Reading a minibinder's interface with a STAS domain

The starting design is a helical minibinder of 63 residues, set against a STAS domain-containing protein from Nonomuraea. All structures and binding outcomes here are computed predictions, not measurements.

Starting design: MSPEAERAFEILVEKIGLSEKEAERAKKHIRVSFKNPDFRRGFLRQLAKNPERAYNLLVGPNL

Target: MLRVTVRRDRSAVVVALKGELDLHTQPLAEDAFAQVLTETAPHPSGVIADLSELTFCDSTGLSALISARHRLAADGRPLVLAGVHDRVTQVLSLTGLDRVFGCYATVAEAASALDQDG

Computed backbone of the complex, before any changes:
């Protein structure tokens, strides 16, 4: 099961992914990121995927995050990852995706980075 | 599936010996995940280095 919540943190929008991001649940995550593009006002400076409560993620989950990044980048907005602990870091580095995403230990750090860069 | 997806699947079956159930699961994951070129490129590089680790990344449990 995956629960997705969306909230604003300063000028960024935080999409928290709680539980299992897999073949069955990945559409919920893609829908949430799509809604950020259409429903959030004022327009965010960037988007943070909070992975701190993510308990499982397979290749379809990773693909969903990359697809969200591409869609947000096309609209001029970065997607960064927060809650990236050691286990998540290991998977990202094995696929080379740690060079694709900005990764931060906490949402606060991710939000500060987006404010400074943007 | 694309030619790259079919080749990746064939390599997994040949190199690590998947059961019928594991092969079906891997194929489902490849169909979805290979739509993304960034994941596909990273996965194919890992597949060349360590097929068992690549399979675990494809269908794996939480990290």
């Amino acid at each position: 099961m995956l629960r997705v919540t969306v909230r604003r943190d300063r000028s960024a929008v935080v999409v928290a992914l709680k539980g299992e991001l897999d073949l069955h649940t990945q559409p919920l995550a893609e829908d949430a990121f799509a809604q950020v593009l259409t429903e959030t006002a004022p327009h965010p400076s960037g988007v943070i995927a909070d992975l701190s409560e993510l308990t499982f993620c397979d290749s379809t989950g990773l693909s969903a995050l990359i697809s969200a990044r591409h869609r947000l980048a096309a609209d001029g907005r970065p997607l960064v990852l927060a809650g990236v602990h050691d286990r998540v870091t290991q998977v990202l580095s094995l696929t080379g995706l740690d060079r694709v995403f900005g990764c931060y230990a906490t949402v606060a750090e991710a939000a500060s980075a987006l404010d400074q860069d943007g | 599936m694309s030619p790259e997806a079919e080749r990746a699947f064939e390599i997994l079956v040949e190199k690590i010996g998947l059961s019928e159930k594991e092969a079906e699961r891997a194929k489902k994951h490849i169909r979805v995940s290979f739509k993304n070129p960034d994941f596909r490129r990273g996965f194919l590089r890992q597949l060349a280095k360590n097929p068992e680790r690549a399979y675990n990344l494809l269908v794996g449990p939480n990290l």

The binder lies across a largely helical face of the target. From its second helix, H29 hydrogen-bonds to target D58, V32 rests against target L23 and T60, and S33 meets target S59. Next, binder N36 and D38 flank target I66 and hydrogen-bond to target S67 and H70, respectively. In the third helix, F39 sits against target S59, L62 and T95. From the fourth, R53 and L57 touch target L94 and T95, respectively, while the backbone of L58 bonds to target S59. The binder ends in a loop whose last residue, L63, reaches target R87 and V88.

Each step makes one mutation in the template, the best design up to that point, and is judged against it.

1. L to F at position 57 brings a large predicted loss. The leucine, in the fourth helix, lies against target T95; with phenylalanine, the model cannot place the binder reliably. Both residues are hydrophobic, so the likely trouble is shape, with a rigid ring too bulky for the site. The starting design remains the template.

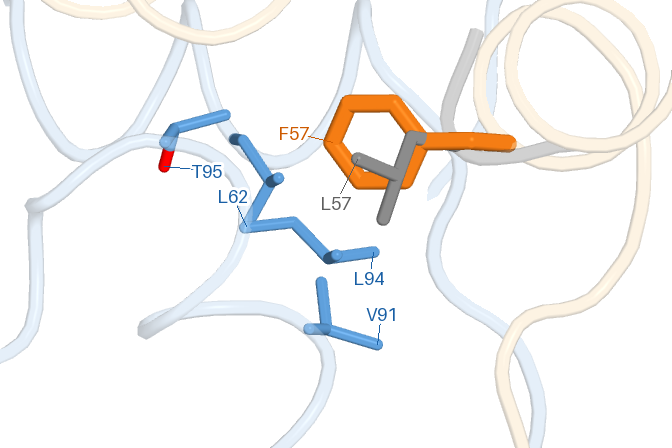
L to F at binder position 57, with the old side chain in gray, the new one in orange, and target L62, V91, L94 and T95 in blue. In every panel, a dashed line is a polar contact in that particular model; only those that persist from model to model count as bonds in the text.

2. K to R at position 28 leaves predicted affinity about the same. The lysine, in the second helix, only grazes target L23, and arginine lies more fully against it. The charge is conserved, and the added contact seems too peripheral to matter. K28 stays.

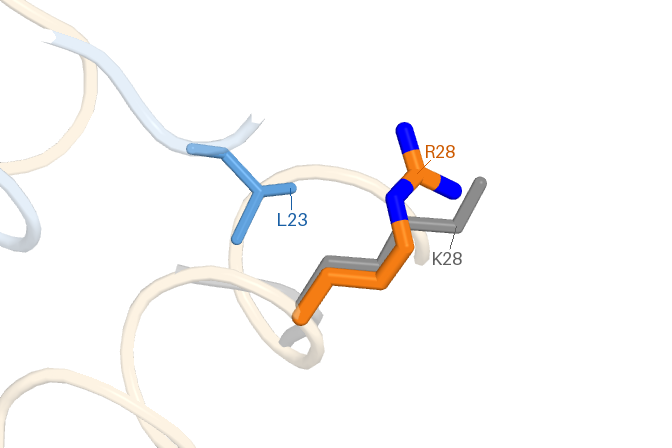
K to R at binder position 28, beside target L23.

3. With S to Q at position 33, predicted affinity is much lower. The small serine of the second helix fits against target S59, whereas the glutamine variant yields no trustworthy model of the complex. Both side chains can hydrogen-bond, which suggests that the helix sits too close to the target to admit the longer one. S33 is retained.

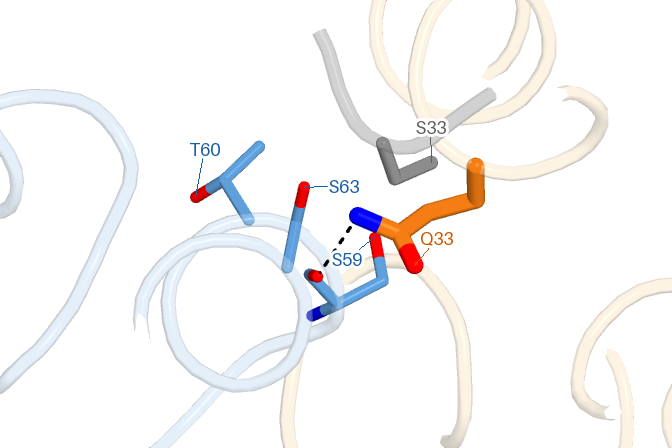
S to Q at binder position 33, near target S59, T60 and S63.

4. N to E at position 36 produces a large predicted gain. In the loop between the second and third helices, asparagine touches target I66 and hydrogen-bonds to target S67. Glutamate lies along target S63, I66 and S67 and bonds to target H70 instead. Its extra methylene probably supplies both packing surface and the reach to bring a carboxylate to the histidine. Elsewhere, binder S33 gains a backbone-mediated hydrogen bond with target S63, binder D38 meets target V100, and binder Q46 bonds to the backbone of target L94. This variant becomes the template.

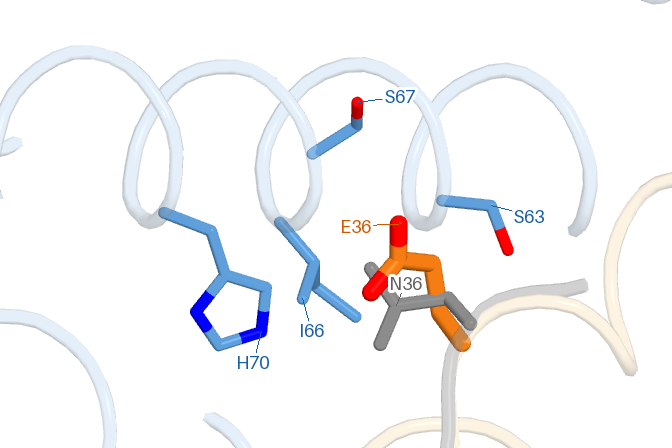
N to E at binder position 36, with target S63, I66, S67 and H70.

5. E to R at position 36 results in a large predicted loss. Arginine still covers target S63, I66 and S67, but the bond to target H70 disappears. So do the bond from binder S33 to target S63 and the contacts of binder D38 and L57 with target V100 and L94, respectively. Length alone is apparently not enough: the site seems to favor an acidic group that can reach the histidine. The template keeps E36.

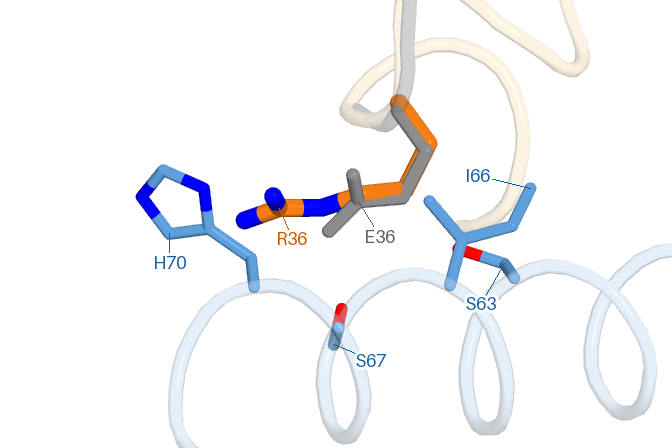
E to R at binder position 36, with target S63, I66, S67 and H70.

6. After P to V at position 61, predicted affinity is higher. The proline, in the terminal loop, only brushes target F56, C57 and V91, while valine forms a backbone-to-backbone hydrogen bond with target C57. Proline has no amide hydrogen and restricts the chain, so replacing it plausibly allows this pairing. Binder L57 also gains a backbone bond with target S59, and binder H29 reaches target L23, although the D38 and Q46 interactions gained in step 4 are lost. The template now carries E36 and V61.

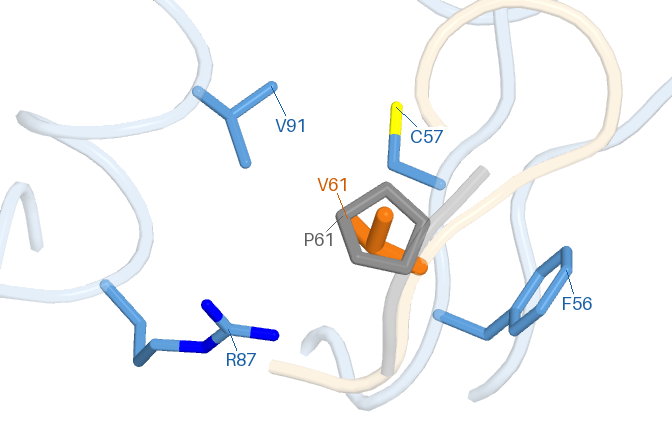
P to V at binder position 61, near target F56, C57, R87 and V91.

7. V to I at position 32 makes no real difference to predicted affinity. Either residue rests against target L23 and T60 from the second helix. Both are branched and hydrophobic, and the extra carbon finds no new partner. The template keeps valine.

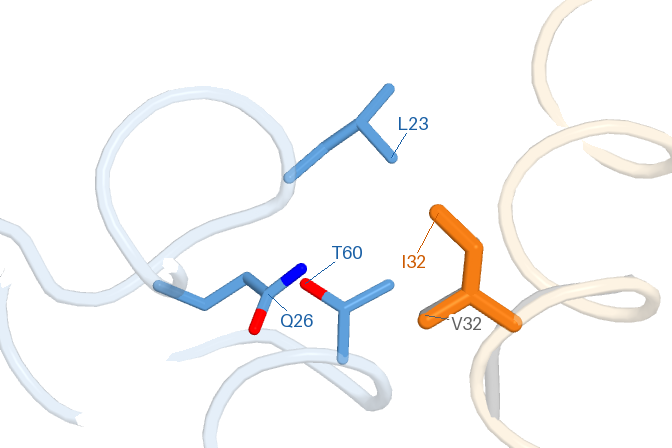
V to I at binder position 32, near target L23, Q26 and T60.

8. A large predicted loss follows S to E at position 33. In the template, serine touches and hydrogen-bonds to target S59, and has a backbone-mediated bond with target S63. Glutamate lies against target S59 and T60 and bonds to T60 and S63, which looks reasonable locally. However, binder H29 loses its bond to target D58 and its packing with target L23 and T60, bonding to target S59 instead. Together with step 3, this suggests that a long side chain here disturbs the seating of the second helix. Serine stays.

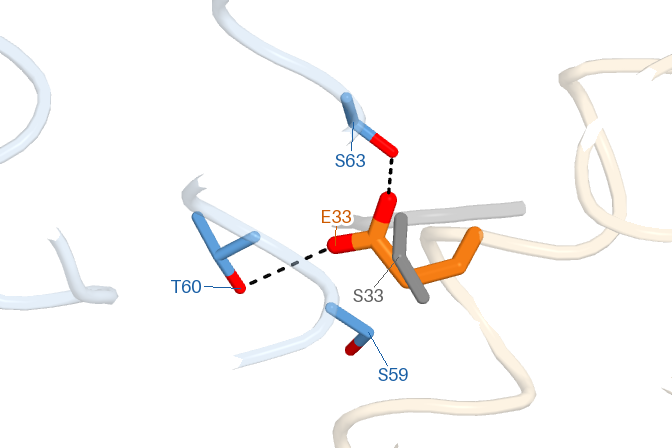
S to E at binder position 33, near target S59, T60 and S63.

9. F to I at position 39 lowers predicted affinity. The aromatic ring spans target S59, L62 and T95; isoleucine keeps L62 and picks up target S63, but gives up S59 and T95. Binder D38 also leaves target I66, while binder S33 gains contact with target T60. The smaller side chain probably cannot fill the space that the ring covers, and F39 is kept.

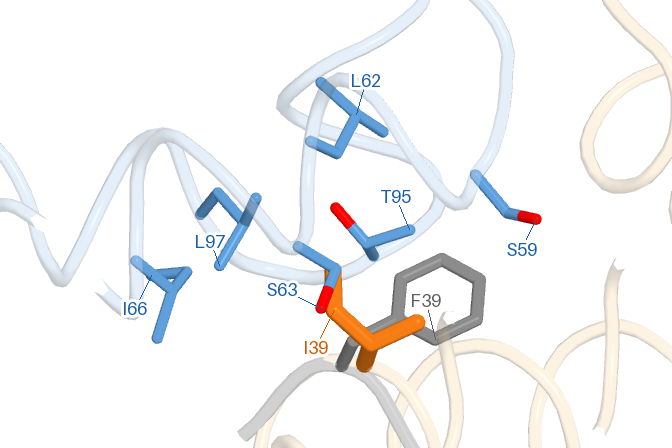
F to I at binder position 39, among target S59, L62, S63, I66, T95 and L97.

10. N to D at position 62 is neutral for predicted affinity. Both versions of this terminal loop residue make a backbone-mediated hydrogen bond with target R87. An acid near an arginine might look attractive, but no salt bridge appears. The template is unchanged.

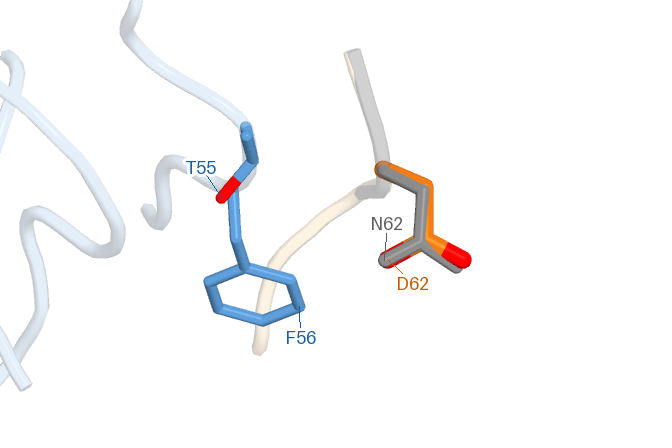
N to D at binder position 62, beside target T55 and F56.

11. With G to F at position 60 comes a large predicted loss. Glycine, at the start of the terminal loop, skims target F56, C57 and D58. Phenylalanine presses against target C57, D58 and V91, and binder Q46 and L57 gain interactions with target L94 and V91, respectively. Yet L57 loses its backbone bond with target S59, binder H29 leaves target L23, and binder D38 leaves target I66. Glycine's small size or conformational freedom may be what lets the neighboring backbone settle, so added contact need not mean a better fit. G60 remains.

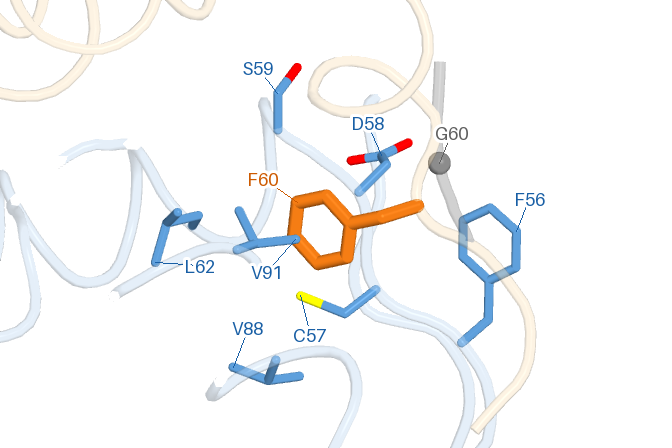
G to F at binder position 60, among target F56, C57, D58, S59, L62, V88 and V91.

12. N to Y at position 62 gives neither a predicted gain nor a loss. Tyrosine trades the backbone-mediated bond with target R87 for contact with target F56. Elsewhere, binder D38 meets target V100, but binder R45 comes near the like-charged target R99. These changes may roughly cancel, and the template keeps N62.

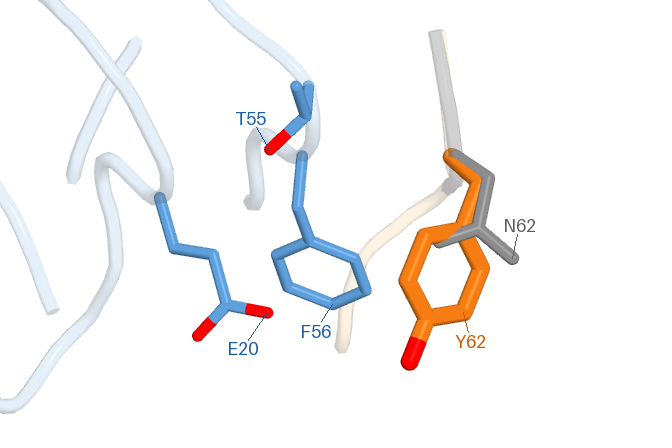
N to Y at binder position 62, near target E20, T55 and F56.

13. G to Y at position 42 leaves predicted affinity essentially level. Glycine, in the third helix, hardly reaches target L94 and T95, whereas tyrosine lies against target I66, T95 and L97. Its neighbors adjust: binder D38 exchanges target I66 for a hydrogen bond to H70, and binder F39 exchanges target T95 for S63. Contact with target T60 also passes from binder H29 to S33. The ring seems largely to take over surface that was already covered, and it is not carried forward.

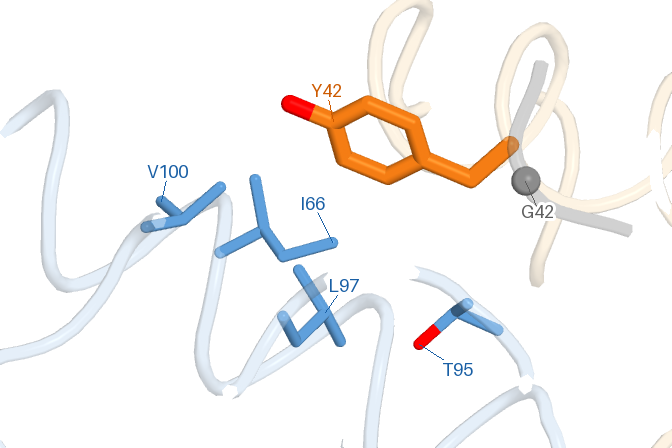
G to Y at binder position 42, near target I66, T95, L97 and V100.

14. For R to E at position 45, predicted affinity holds steady. Arginine in the third helix makes only glancing contact with target T95, and glutamate makes none that persists. Reversing the charge probably matters little because the position lies at the margin of the interface. R45 stays.

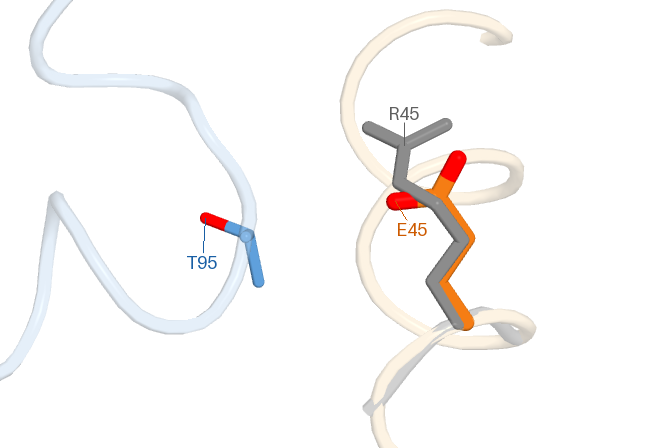
R to E at binder position 45, beside target T95.

15. V to Y at position 59 incurs a predicted loss. At the end of the fourth helix, both residues make only faint contact with target F56 and D58, so their own contacts do not explain the result. The effect may be indirect: binder H29 loses packing with target D58 and binder S33 loses its hydrogen bond to target S59, although binder V61 gains contact with target V91. V59 is retained.

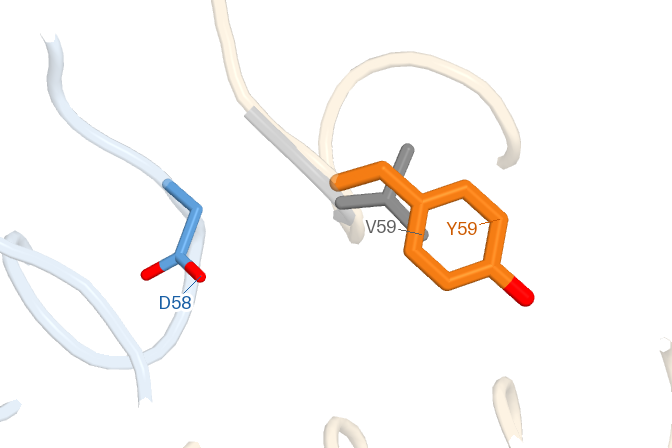
V to Y at binder position 59, beside target D58.

16. N to Q at position 62 has no appreciable effect on predicted affinity. Glutamine preserves the backbone-mediated bond with target R87 and adds contact with target F56, while binder K28 slips away from target L23. With aspartate and tyrosine also tolerated, the side chain here appears to contribute little. The template again keeps asparagine.

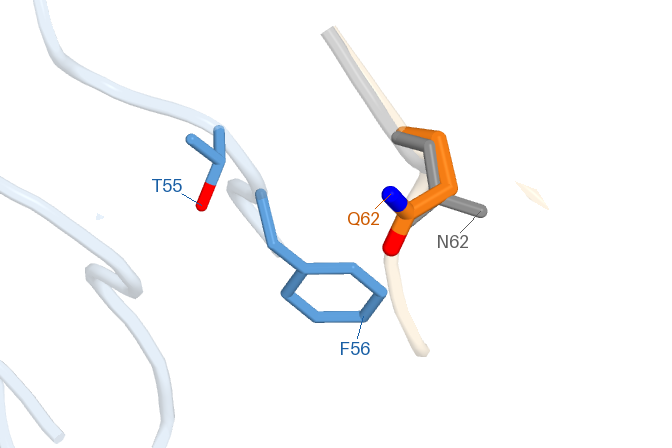
N to Q at binder position 62, beside target T55 and F56.

17. L to I at position 63 keeps predicted affinity much as it was. In the template, the terminal leucine nestles among target L54, T55, F56, R87 and V88 and pairs its backbone with that of T55. Isoleucine does all the same things, suggesting that this patch accepts either branching pattern. L63 stays.

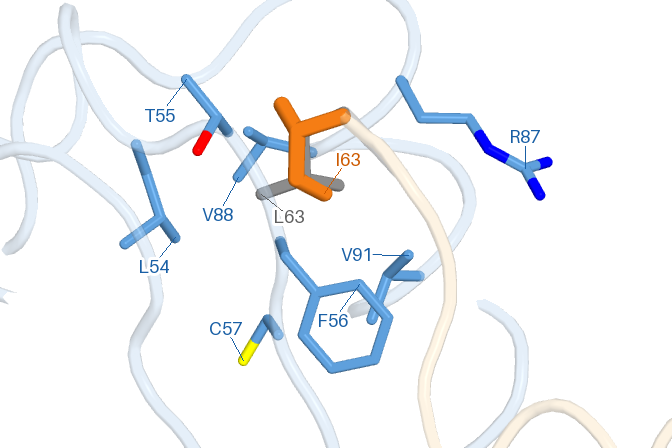
L to I at binder position 63, among target L54, T55, F56, C57, R87, V88 and V91.

18. Predicted affinity scarcely moves with H to N at position 29. Histidine lies against target L23, D58 and T60 and hydrogen-bonds to D58. Asparagine keeps that bond and the T60 contact but loses the remaining packing. Its amide can donate a hydrogen bond much as the ring does, so the bond to the aspartate may matter more than the ring's surface. H29 is kept.

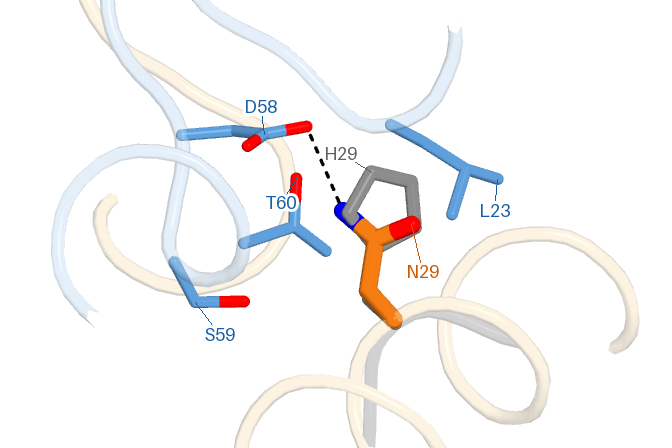
H to N at binder position 29, near target L23, D58, S59 and T60.

19. V to K at position 61 leads to a predicted loss. Valine pairs its backbone with target C57, while lysine holds no lasting contact with the target. The backbone-mediated bonds of binder L57 to target S59 and binder N62 to target R87 also go, as does the contact of binder F39 with target T95. New interactions of binder D38, Q46 and L63 with target V100, L94 and V91, respectively, do not compensate. Lysine has the amide hydrogen that proline lacks, so that alone is insufficient; valine's compact, β-branched shape may favor the extended backbone needed for pairing. V61 stays.

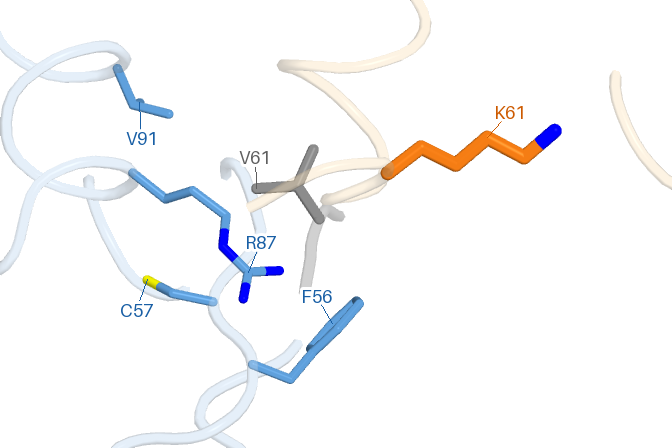
V to K at binder position 61, near target F56, C57, R87 and V91.

The best design overall is the template from step 6, which carries N to E at position 36 and P to V at position 61. Its predicted affinity is much higher than that of the starting design, and its interface is modelled with confidence.

Final design: MSPEAERAFEILVEKIGLSEKEAERAKKHIRVSFKEPDFRRGFLRQLAKNPERAYNLLVGVNL

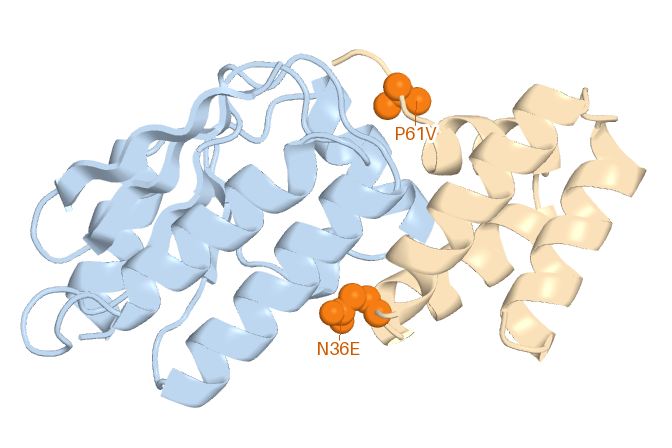
The whole final complex, with the target in pale blue, the binder in pale orange, and the changed side chains, E36 and V61, as orange spheres.

Against this target, the predictions favor a close fit around target C57, D58 and S59. On one side, the binder's second helix supplies a hydrogen-bond donor at position 29, histidine or asparagine, for target D58. It also supplies valine or isoleucine at 32 for target L23 and T60, and a small serine at 33 for target S59. On the other side, the backbones of binder L57, L58 and V61 bond to target S59 and C57, an arrangement that fares best with leucine at 57, valine at 59, glycine at 60 and valine at 61.

Around this center, the predictions favor glutamate at binder position 36 to reach target H70, phenylalanine at 39 to span target S59, L62 and T95, and leucine or isoleucine at 63 for the patch around target F56 and V88. Binder positions 28, 42, 45 and 62 tolerate the substitutions tried, with no predicted benefit.

The predictions argue against long side chains at 33, arginine at 36, a smaller aliphatic residue at 39, aromatic rings at 57, 59 or 60, and proline or lysine at 61. Above all, they disfavor new contacts that come at the cost of the hydrogen bonds to target C57, D58 and S59.